Variants of a nanobody designed against a bacterial phage-related protein

The starting design is a 120-residue nanobody that sits against a mostly helical face of its target, a phage-related protein from bacteria. All structures and binding outcomes here are computational estimates, and none has been measured.

Target sequence: MTWNIEFYNDSVEEAILEMPPKIQARMLRLLELIEEHGANLGPPHTESMGDGLFEIRAKAKEGIGRSLYCYMKGRHIIVLLAFVKKSSKTPRSELELARKRKSEVENEHSKPKK

Starting nanobody: EVQLVESGGGLVKPGGSLRLSCAASGFTFSDYHMAWFRQAPGKEREFVSAIRSSGEIVYADSVKGRFTISRDNAKNSLYLQMNSLRAEDTAVYYCAAVPGSIRILFMQYWGQGTLVTVSS

The two are predicted to dock like this:
């Protein structure tokens, strides 16, 4: 069964496009797998961040590409935020932004913010 | 049948310029997102630039300020003006397309590529 991957806004999609080539290639491959299976692929590729928030991790020598996403009813997956960091930990500010965006998309009348 | 045919590749010295063209057919060009990707030998294919059906433009950081993407909907053509070329720009350059209803991350159609060699 296929899942529909959506992005919070165009800036999220563009952040993935701007990732270093090896990280980008791995991120796109992981997104394809999630689209086909919809499941948490498991460590080291995906991890639960709590409260229905999940993270895709695409590792390469240039760093770690991260995409934060949530599930929505009807087999939709919303990618809320994407970035590259060298750290093994996702920064608090990115987690807070992703959680804010998750709340917005869960509310029926919320509009995406940049 | 969708076809994308790149042209304009060649040998150029560092610091030089080159203009790539992509002739498109088999679809309503103005309804599609268009992009350039490149692949150097032994490396992953990498994003260079995209221009959405809306006209909105995205560049990879490595080419920003040096490359300019454009489209001519009347001629069904996509262009890439490459200035200040460097050895690391050496690659096969591919034209890519996807319907405007689909995200630019998921390019559907690809050309055969045109080789750009930047060498002193």
């Amino acid at each position: 069964m296929t899942w529909n991957i959506e992005f919070y806004n165009d800036s999220v999609e563009e952040a993935i496009l701007e990732m270093p080539p090896k990280i980008q290639a791995r991120m796109l491959r992981l997104l394809e797998l999630i689209e086909e299976h919809g499941a948490n692929l498991g460590p080291p590729h995906t991890e639960s961040m709590g409260d229905g928030l999940f993270e895709i991790r695409a590792k390469a020598k240039e760093g770690i590409g991260r995409s934060l996403y949530c599930y929505m009813k009807g087999r939709h997956i919303i990618v809320l935020l994407a970035f590259v960091k060298k750290s093994s930990k996702t920064p608090r500010s990115e987690l807070e932004l992703a959680r804010k965006r998750k709340s917005e998309v869960e509310n029926e009348h919320s509009k995406p913010k940049k | 049948e969708v076809q994308l045919v790149e042209s304009g590749g060649g040998l150029v010295k560092p610091g030089g310029s080159l203009r790539l063209s992509c002739a498109a057919s088999g679809f309503t060009f103005s309804d599609y997102h268009m992009a350039w990707f490149r692949q150097a030998p032994g490396k992953e294919r990498e994003f260079v630039s995209a221009i959405r059906s809306s006209g909105e433009i995205v560049y990879a950081d490595s080419v920003k300020g040096r490359f300019t993407i454009s489209r001519d909907n009347a001629k069904n053509s996509l262009y890439l003006q490459m200035n200040s070329l460097r050895a690391e720009d050496t690659a096969v350059y591919y034209c890519a397309a996807v319907p405007g209803s689909i995200r630019i991350l998921f390019m559907q159609y690809w050309g055969q590529g045109t080789l750009v060699t930047v060498s002193s």

Residues are numbered sequentially along each chain, not by an antibody scheme. The nanobody's CDR3 loop lays Arg103, Ile104, Leu105 and Phe106 across a patch formed by target Phe7, Glu13, Ile16, Leu17 and Leu28. In CDR2, Arg52, Glu56 and Val58 face an acidic stretch made of target Asp10, Glu13 and Glu14. The framework adds contacts around target Leu17 and Pro21. Every mutation is in the nanobody, and each trial is built on and compared with the running best, initially the starting design.

Trial 1. Is F106L tolerated without loss of affinity? Prediction: No, affinity is lost. Phe106 in CDR3 rests against target Phe7, whereas the leucine variant has no reliable placement. Contact between the two aromatic rings may help seat this design.

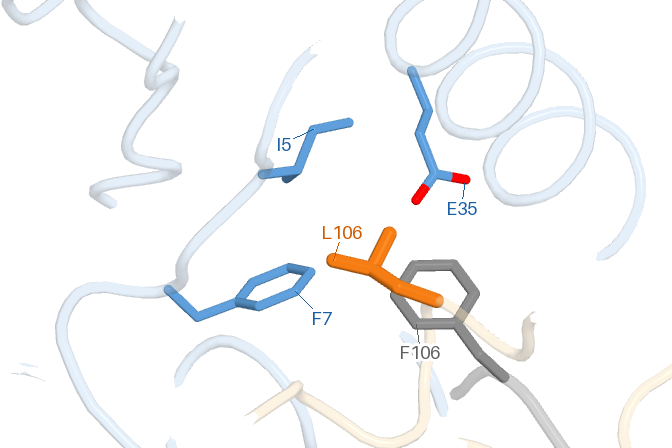
F106L beside target Ile5, Phe7 and Glu35, with the old side chain gray, the new one orange and target residues blue. Here and below, any dashes link polar atoms that lie close in one sampled model; only those that persist from model to model count as bonds in the text.

Trial 2. Are R103H and L105K together expected to enhance or reduce affinity? Prediction: They are expected to reduce it. Arg103 forms a salt bridge with target Asp10, and Leu105 nestles among target Phe7, Ile16, Leu17 and Leu28. The variant's position is uncertain. Losing the bridge or putting a charge among nonpolar groups could each be responsible.

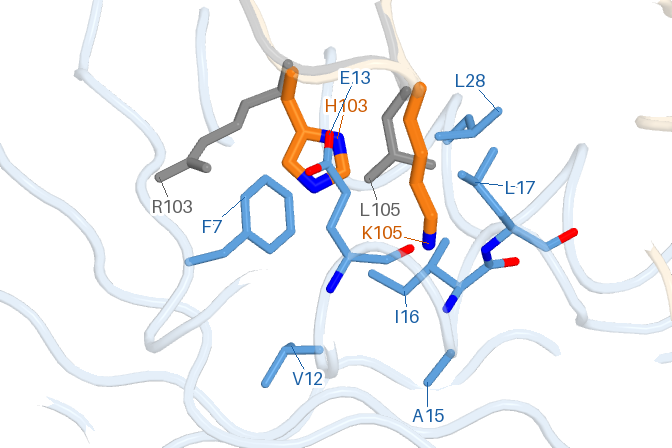
R103H and L105K overlaid on the earlier pose, near target Phe7, Glu13, Ile16, Leu17 and Leu28.

Trial 3. Does R52K with R103K favour binding or disfavour it? Prediction: The pair disfavours it. Arg52 bridges to target Glu13 and Glu14, and Arg103 to target Asp10. The lysines keep the charge but yield no dependable complex, suggesting that arginine's broad, hydrogen-bonding tip matters at one or both positions.

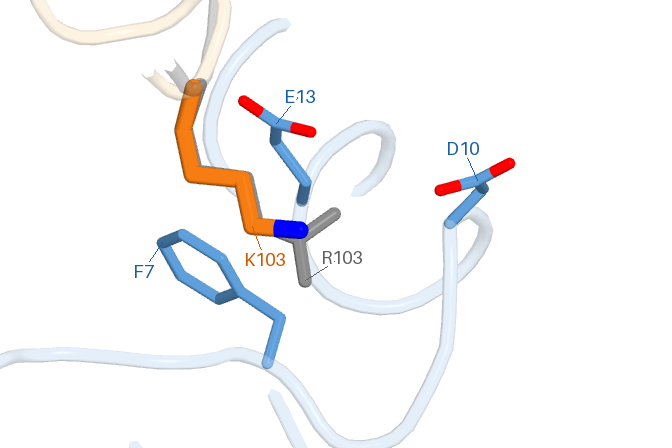
R103K with target Phe7, Asp10 and Glu13.

Trial 4. Is L105W predicted to strengthen or weaken binding? Prediction: It weakens binding. Leucine fits the target's hydrophobic patch while its backbone hydrogen-bonds to target Glu13. Tryptophan is also hydrophobic but probably too bulky, and its contacts cannot be assigned with confidence.

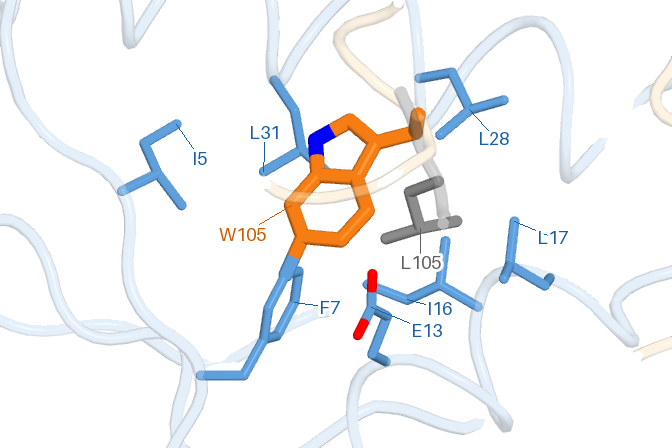
L105W among target Ile5, Phe7, Ile16, Leu17, Leu28 and Leu31.

Trial 5. Is E56R tolerated without loss of affinity? Prediction: Yes, and affinity even improves. Glu56 holds a negative charge near target Asp10 and Glu14. Arginine lies against both, forms a salt bridge with Glu14 and hydrogen-bonds to target Ser11, probably turning repulsion into attraction. Elsewhere, Val58 reaches target Glu18 and Phe106 leaves target Phe7. This variant becomes the running best.

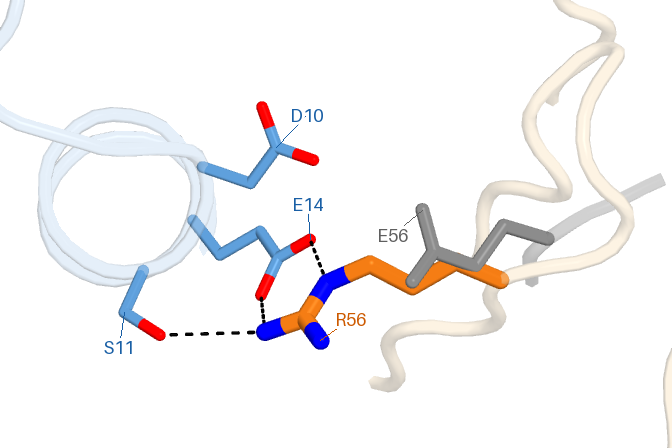
E56R with target Asp10, Ser11 and Glu14.

Trial 6. Is L105N expected to be affinity-enhancing or affinity-reducing? Prediction: Strongly reducing. Leucine's contacts with target Phe7, Ile16, Leu17 and Leu28 give way to an uncertain arrangement. Asparagine is similar in size, so its polar amide is the likely problem.

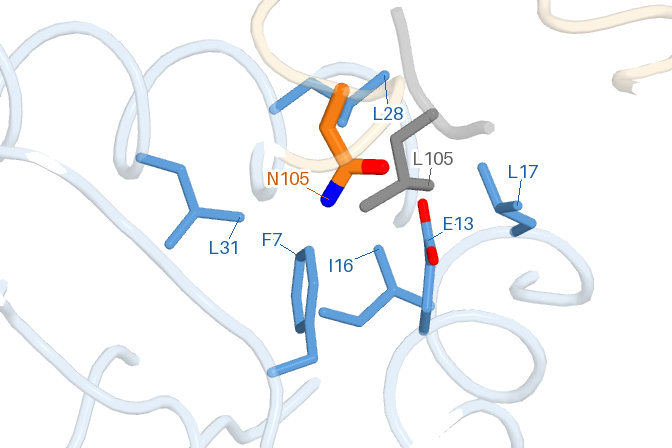
L105N among target Phe7, Ile16, Leu17, Leu28 and Leu31.

Trial 7. Does R103V with L105Y favour binding or disfavour it? Prediction: The pair greatly disfavours it. Both original residues touch target Phe7 and Glu13, and the variant finds no convincing seat. Tyrosine may crowd the patch, though its effect cannot be separated from valine's.

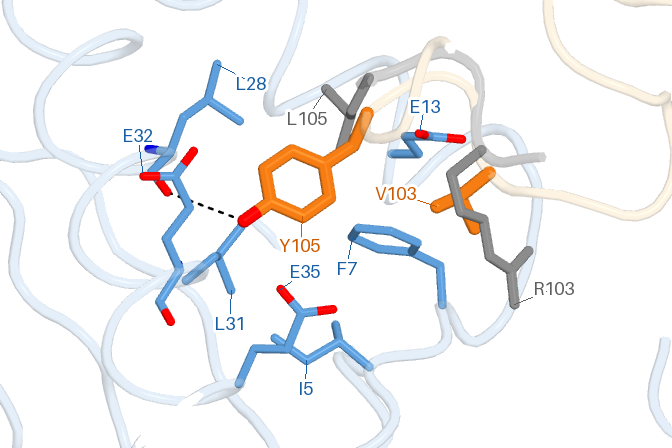
R103V and L105Y near target Ile5, Phe7, Glu13, Leu28 and Leu31.

Trial 8. Is R52L predicted to strengthen or weaken binding? Prediction: It weakens binding sharply. In the running best, Arg52 forms salt bridges with target Asp10, Glu13 and Glu14. Leucine offers these acids neither charge nor side-chain hydrogen bonds, which may explain why no trustworthy complex emerges.

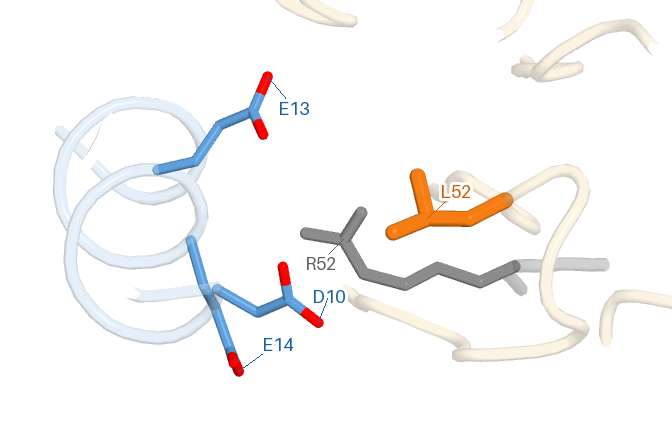
R52L facing target Asp10, Glu13 and Glu14.

Trial 9. Is R56Q tolerated without loss of affinity? Prediction: No, affinity falls. Glutamine hydrogen-bonds to target Glu14 but gives up arginine's salt bridge there and its bond to target Ser11. Target Asp10 also switches partners from the nanobody's Arg52 to Arg103. A neutral amide seems an incomplete substitute for positive charge.

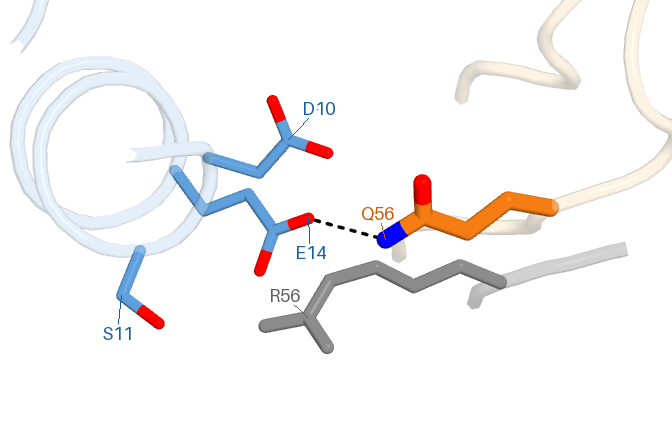
R56Q with target Asp10, Ser11 and Glu14.

Trial 10. Is L105V expected to enhance or reduce affinity? Prediction: Neither, as affinity stays about the same. Valine touches the same target residues as leucine, and its backbone hydrogen-bonds to target Glu13. A smaller branched hydrocarbon apparently suffices. The running best keeps Leu105.

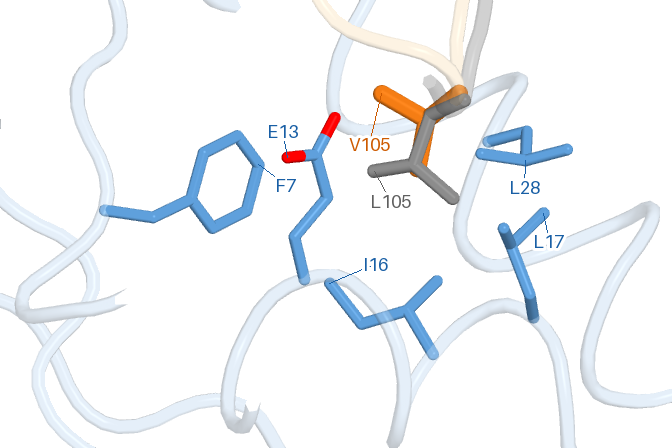
L105V among target Phe7, Glu13, Ile16, Leu17 and Leu28.

Trial 11. Does V58A with R103P favour binding or disfavour it? Prediction: The pair favours it. Ala58 keeps contact with target Glu14 but loses Glu18, while Pro103 keeps target Phe7 but loses Glu13. The nanobody's Glu44, Arg52 and Phe106 gain packing against target Pro21, Glu14 and Phe7, respectively. Proline may steady CDR3, but this trial alone cannot assign credit. Both mutations enter the running best.

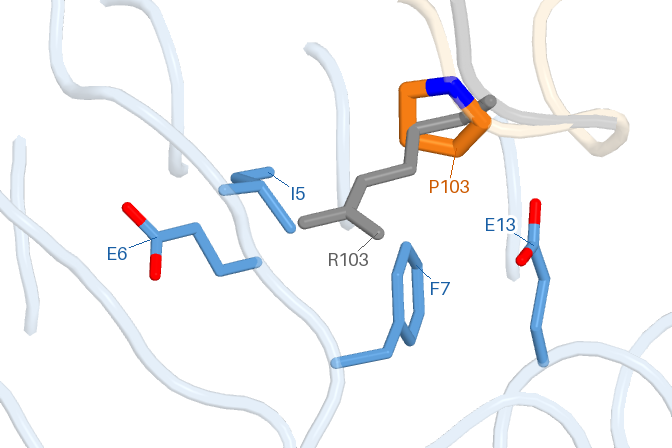
R103P beside target Ile5, Glu6, Phe7 and Glu13.

Trial 12. Is I104H with L105Y predicted to strengthen or weaken binding? Prediction: Binding is much weaker. Ile104 and Leu105 both lean on target Leu17, and the Ile104 backbone hydrogen-bonds to target Glu13. The variant cannot be placed reliably, perhaps because one or both of the more polar rings fit poorly.

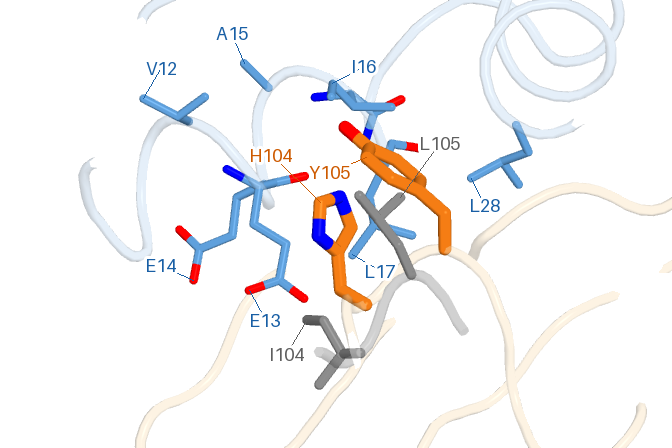
I104H and L105Y overlaid on the earlier pose, near target Glu13, Ile16, Leu17 and Leu28.

Trial 13. Is R52Y tolerated without loss of affinity? Prediction: No, affinity drops. Tyrosine touches target Asp10 and hydrogen-bonds to target Glu13, but arginine's salt bridges vanish, as does the bridge from Arg56 to target Asp10. A new backbone hydrogen bond between the nanobody's Tyr59 and target Glu18 apparently fails to compensate.

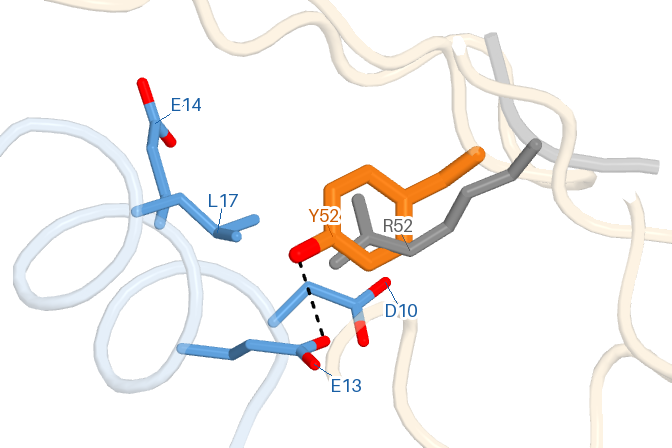
R52Y with target Asp10, Glu13, Glu14 and Leu17.

Trial 14. Are S53D and R56H together expected to enhance or reduce affinity? Prediction: They are expected to reduce it. Position 53 in CDR2 makes no lasting target contact with either side chain. His56 hydrogen-bonds to target Glu14 but lacks arginine's links to target Asp10 and Ser11 and its bridge to Glu14. Those losses, the added negative charge, or both may contribute.

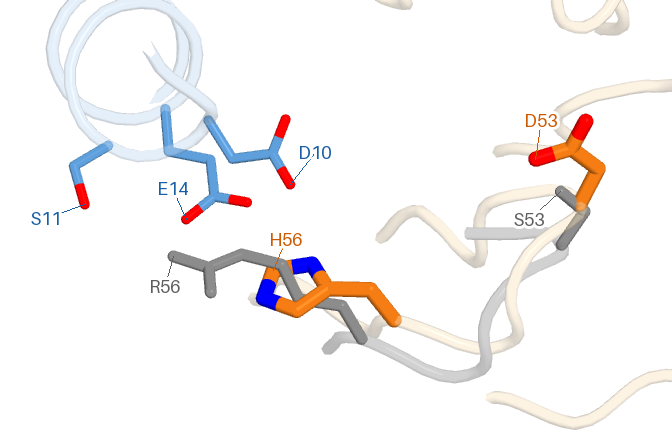
S53D and R56H with target Asp10, Ser11 and Glu14.

Trial 15. Does L105H favour binding or disfavour it? Prediction: It strongly disfavours it. Leucine sits against target Phe7, Ile16, Leu17 and Leu28, while histidine leaves the binding mode unresolved. Its flat, polar ring is probably a poor match for these oily neighbours.

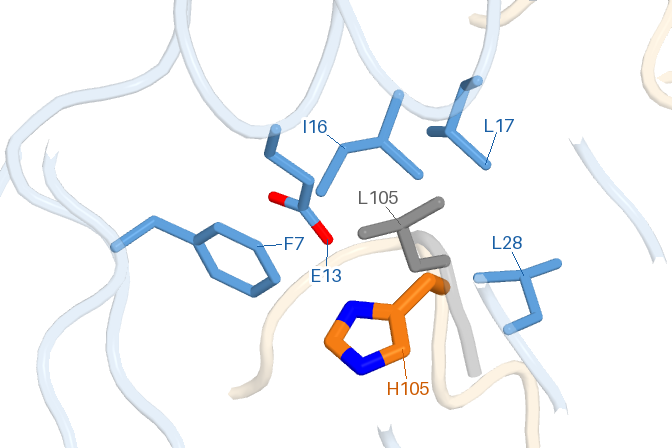
L105H among target Phe7, Glu13, Ile16, Leu17 and Leu28.

Trial 16. Is R52S predicted to strengthen or weaken binding? Prediction: It weakens binding greatly. No clear placement remains. Serine is uncharged and presumably too short to span target Asp10, Glu13 and Glu14 as arginine does.

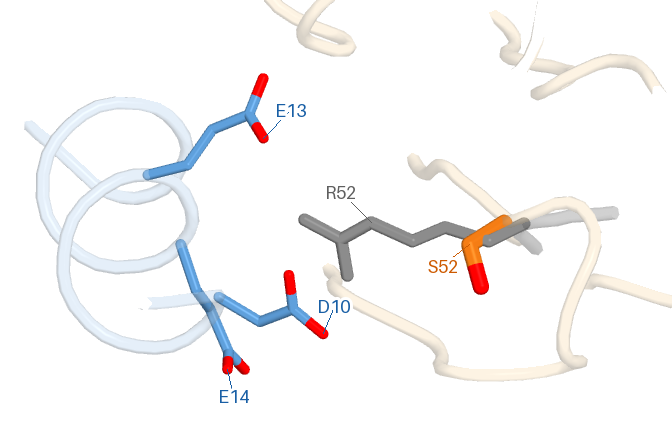
R52S facing target Asp10, Glu13 and Glu14.

Trial 17. Is P103K tolerated without loss of affinity? Prediction: No, the loss is large. Pro103 rests on target Phe7, whereas lysine's contacts are uncertain. Arginine docks here in earlier designs, so charge alone is an unlikely explanation. Losing proline's restraint on the backbone may matter.

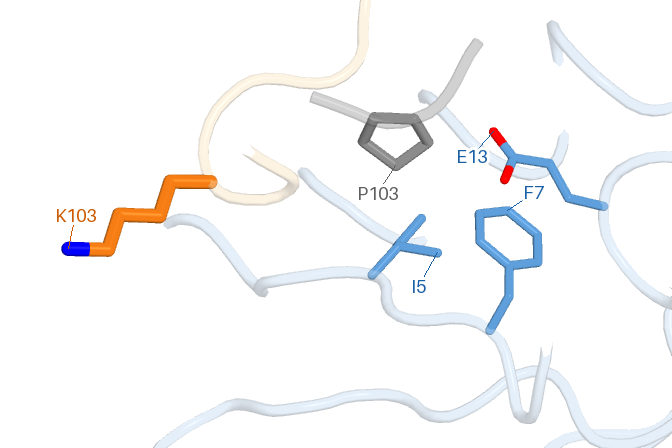
P103K overlaid on the earlier pose, near target Ile5, Phe7 and Glu13.

Trial 18. Is A58V expected to be affinity-enhancing or affinity-reducing? Prediction: Enhancing. Alanine touches only target Glu14, while the restored valine also reaches target Leu17 and Glu18, probably filling the space better. Phe106 gains contact with target Leu28, although framework Glu44 loses target Pro21 and Lys22. This variant becomes the running best.

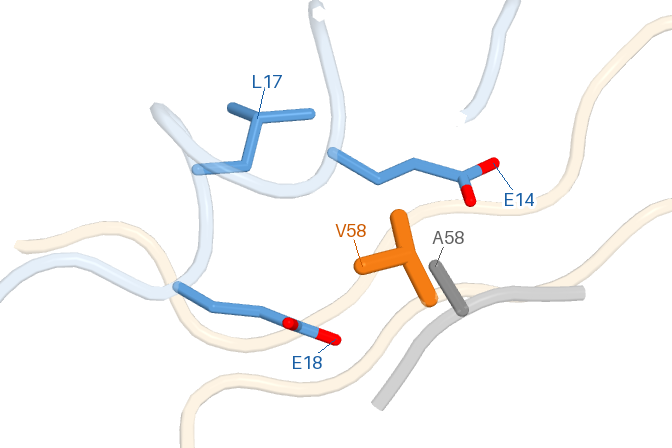
A58V with target Glu14, Leu17 and Glu18.

The best design overall comes from trial 18 and is predicted to bind far better than the start, with a confidently modelled interface. It carries E56R and R103P. Only Pro103 separates it from the trial 5 design, which supports a predicted benefit from proline itself.

Final nanobody: EVQLVESGGGLVKPGGSLRLSCAASGFTFSDYHMAWFRQAPGKEREFVSAIRSSGRIVYADSVKGRFTISRDNAKNSLYLQMNSLRAEDTAVYYCAAVPGSIPILFMQYWGQGTLVTVSS

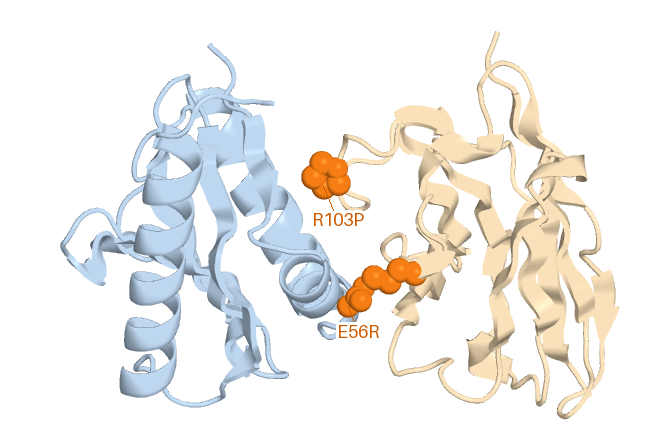
The final complex, with the target pale blue, the nanobody pale orange and the side chains changed by E56R and R103P as orange spheres.

The predictions favour a binder that serves two neighbouring surfaces. Opposite target Asp10, Glu13 and Glu14, they prefer arginine at nanobody positions 52 and 56, with Val58 packing alongside. Opposite the target's hydrophobic patch, they prefer Pro103, Ile104, a compact aliphatic residue such as leucine or valine at 105, and Phe106, although Ile104 is never varied alone. They argue against neutral replacements for either arginine, an acid at 56, lysine at 103, and polar or bulky aromatic side chains at 105.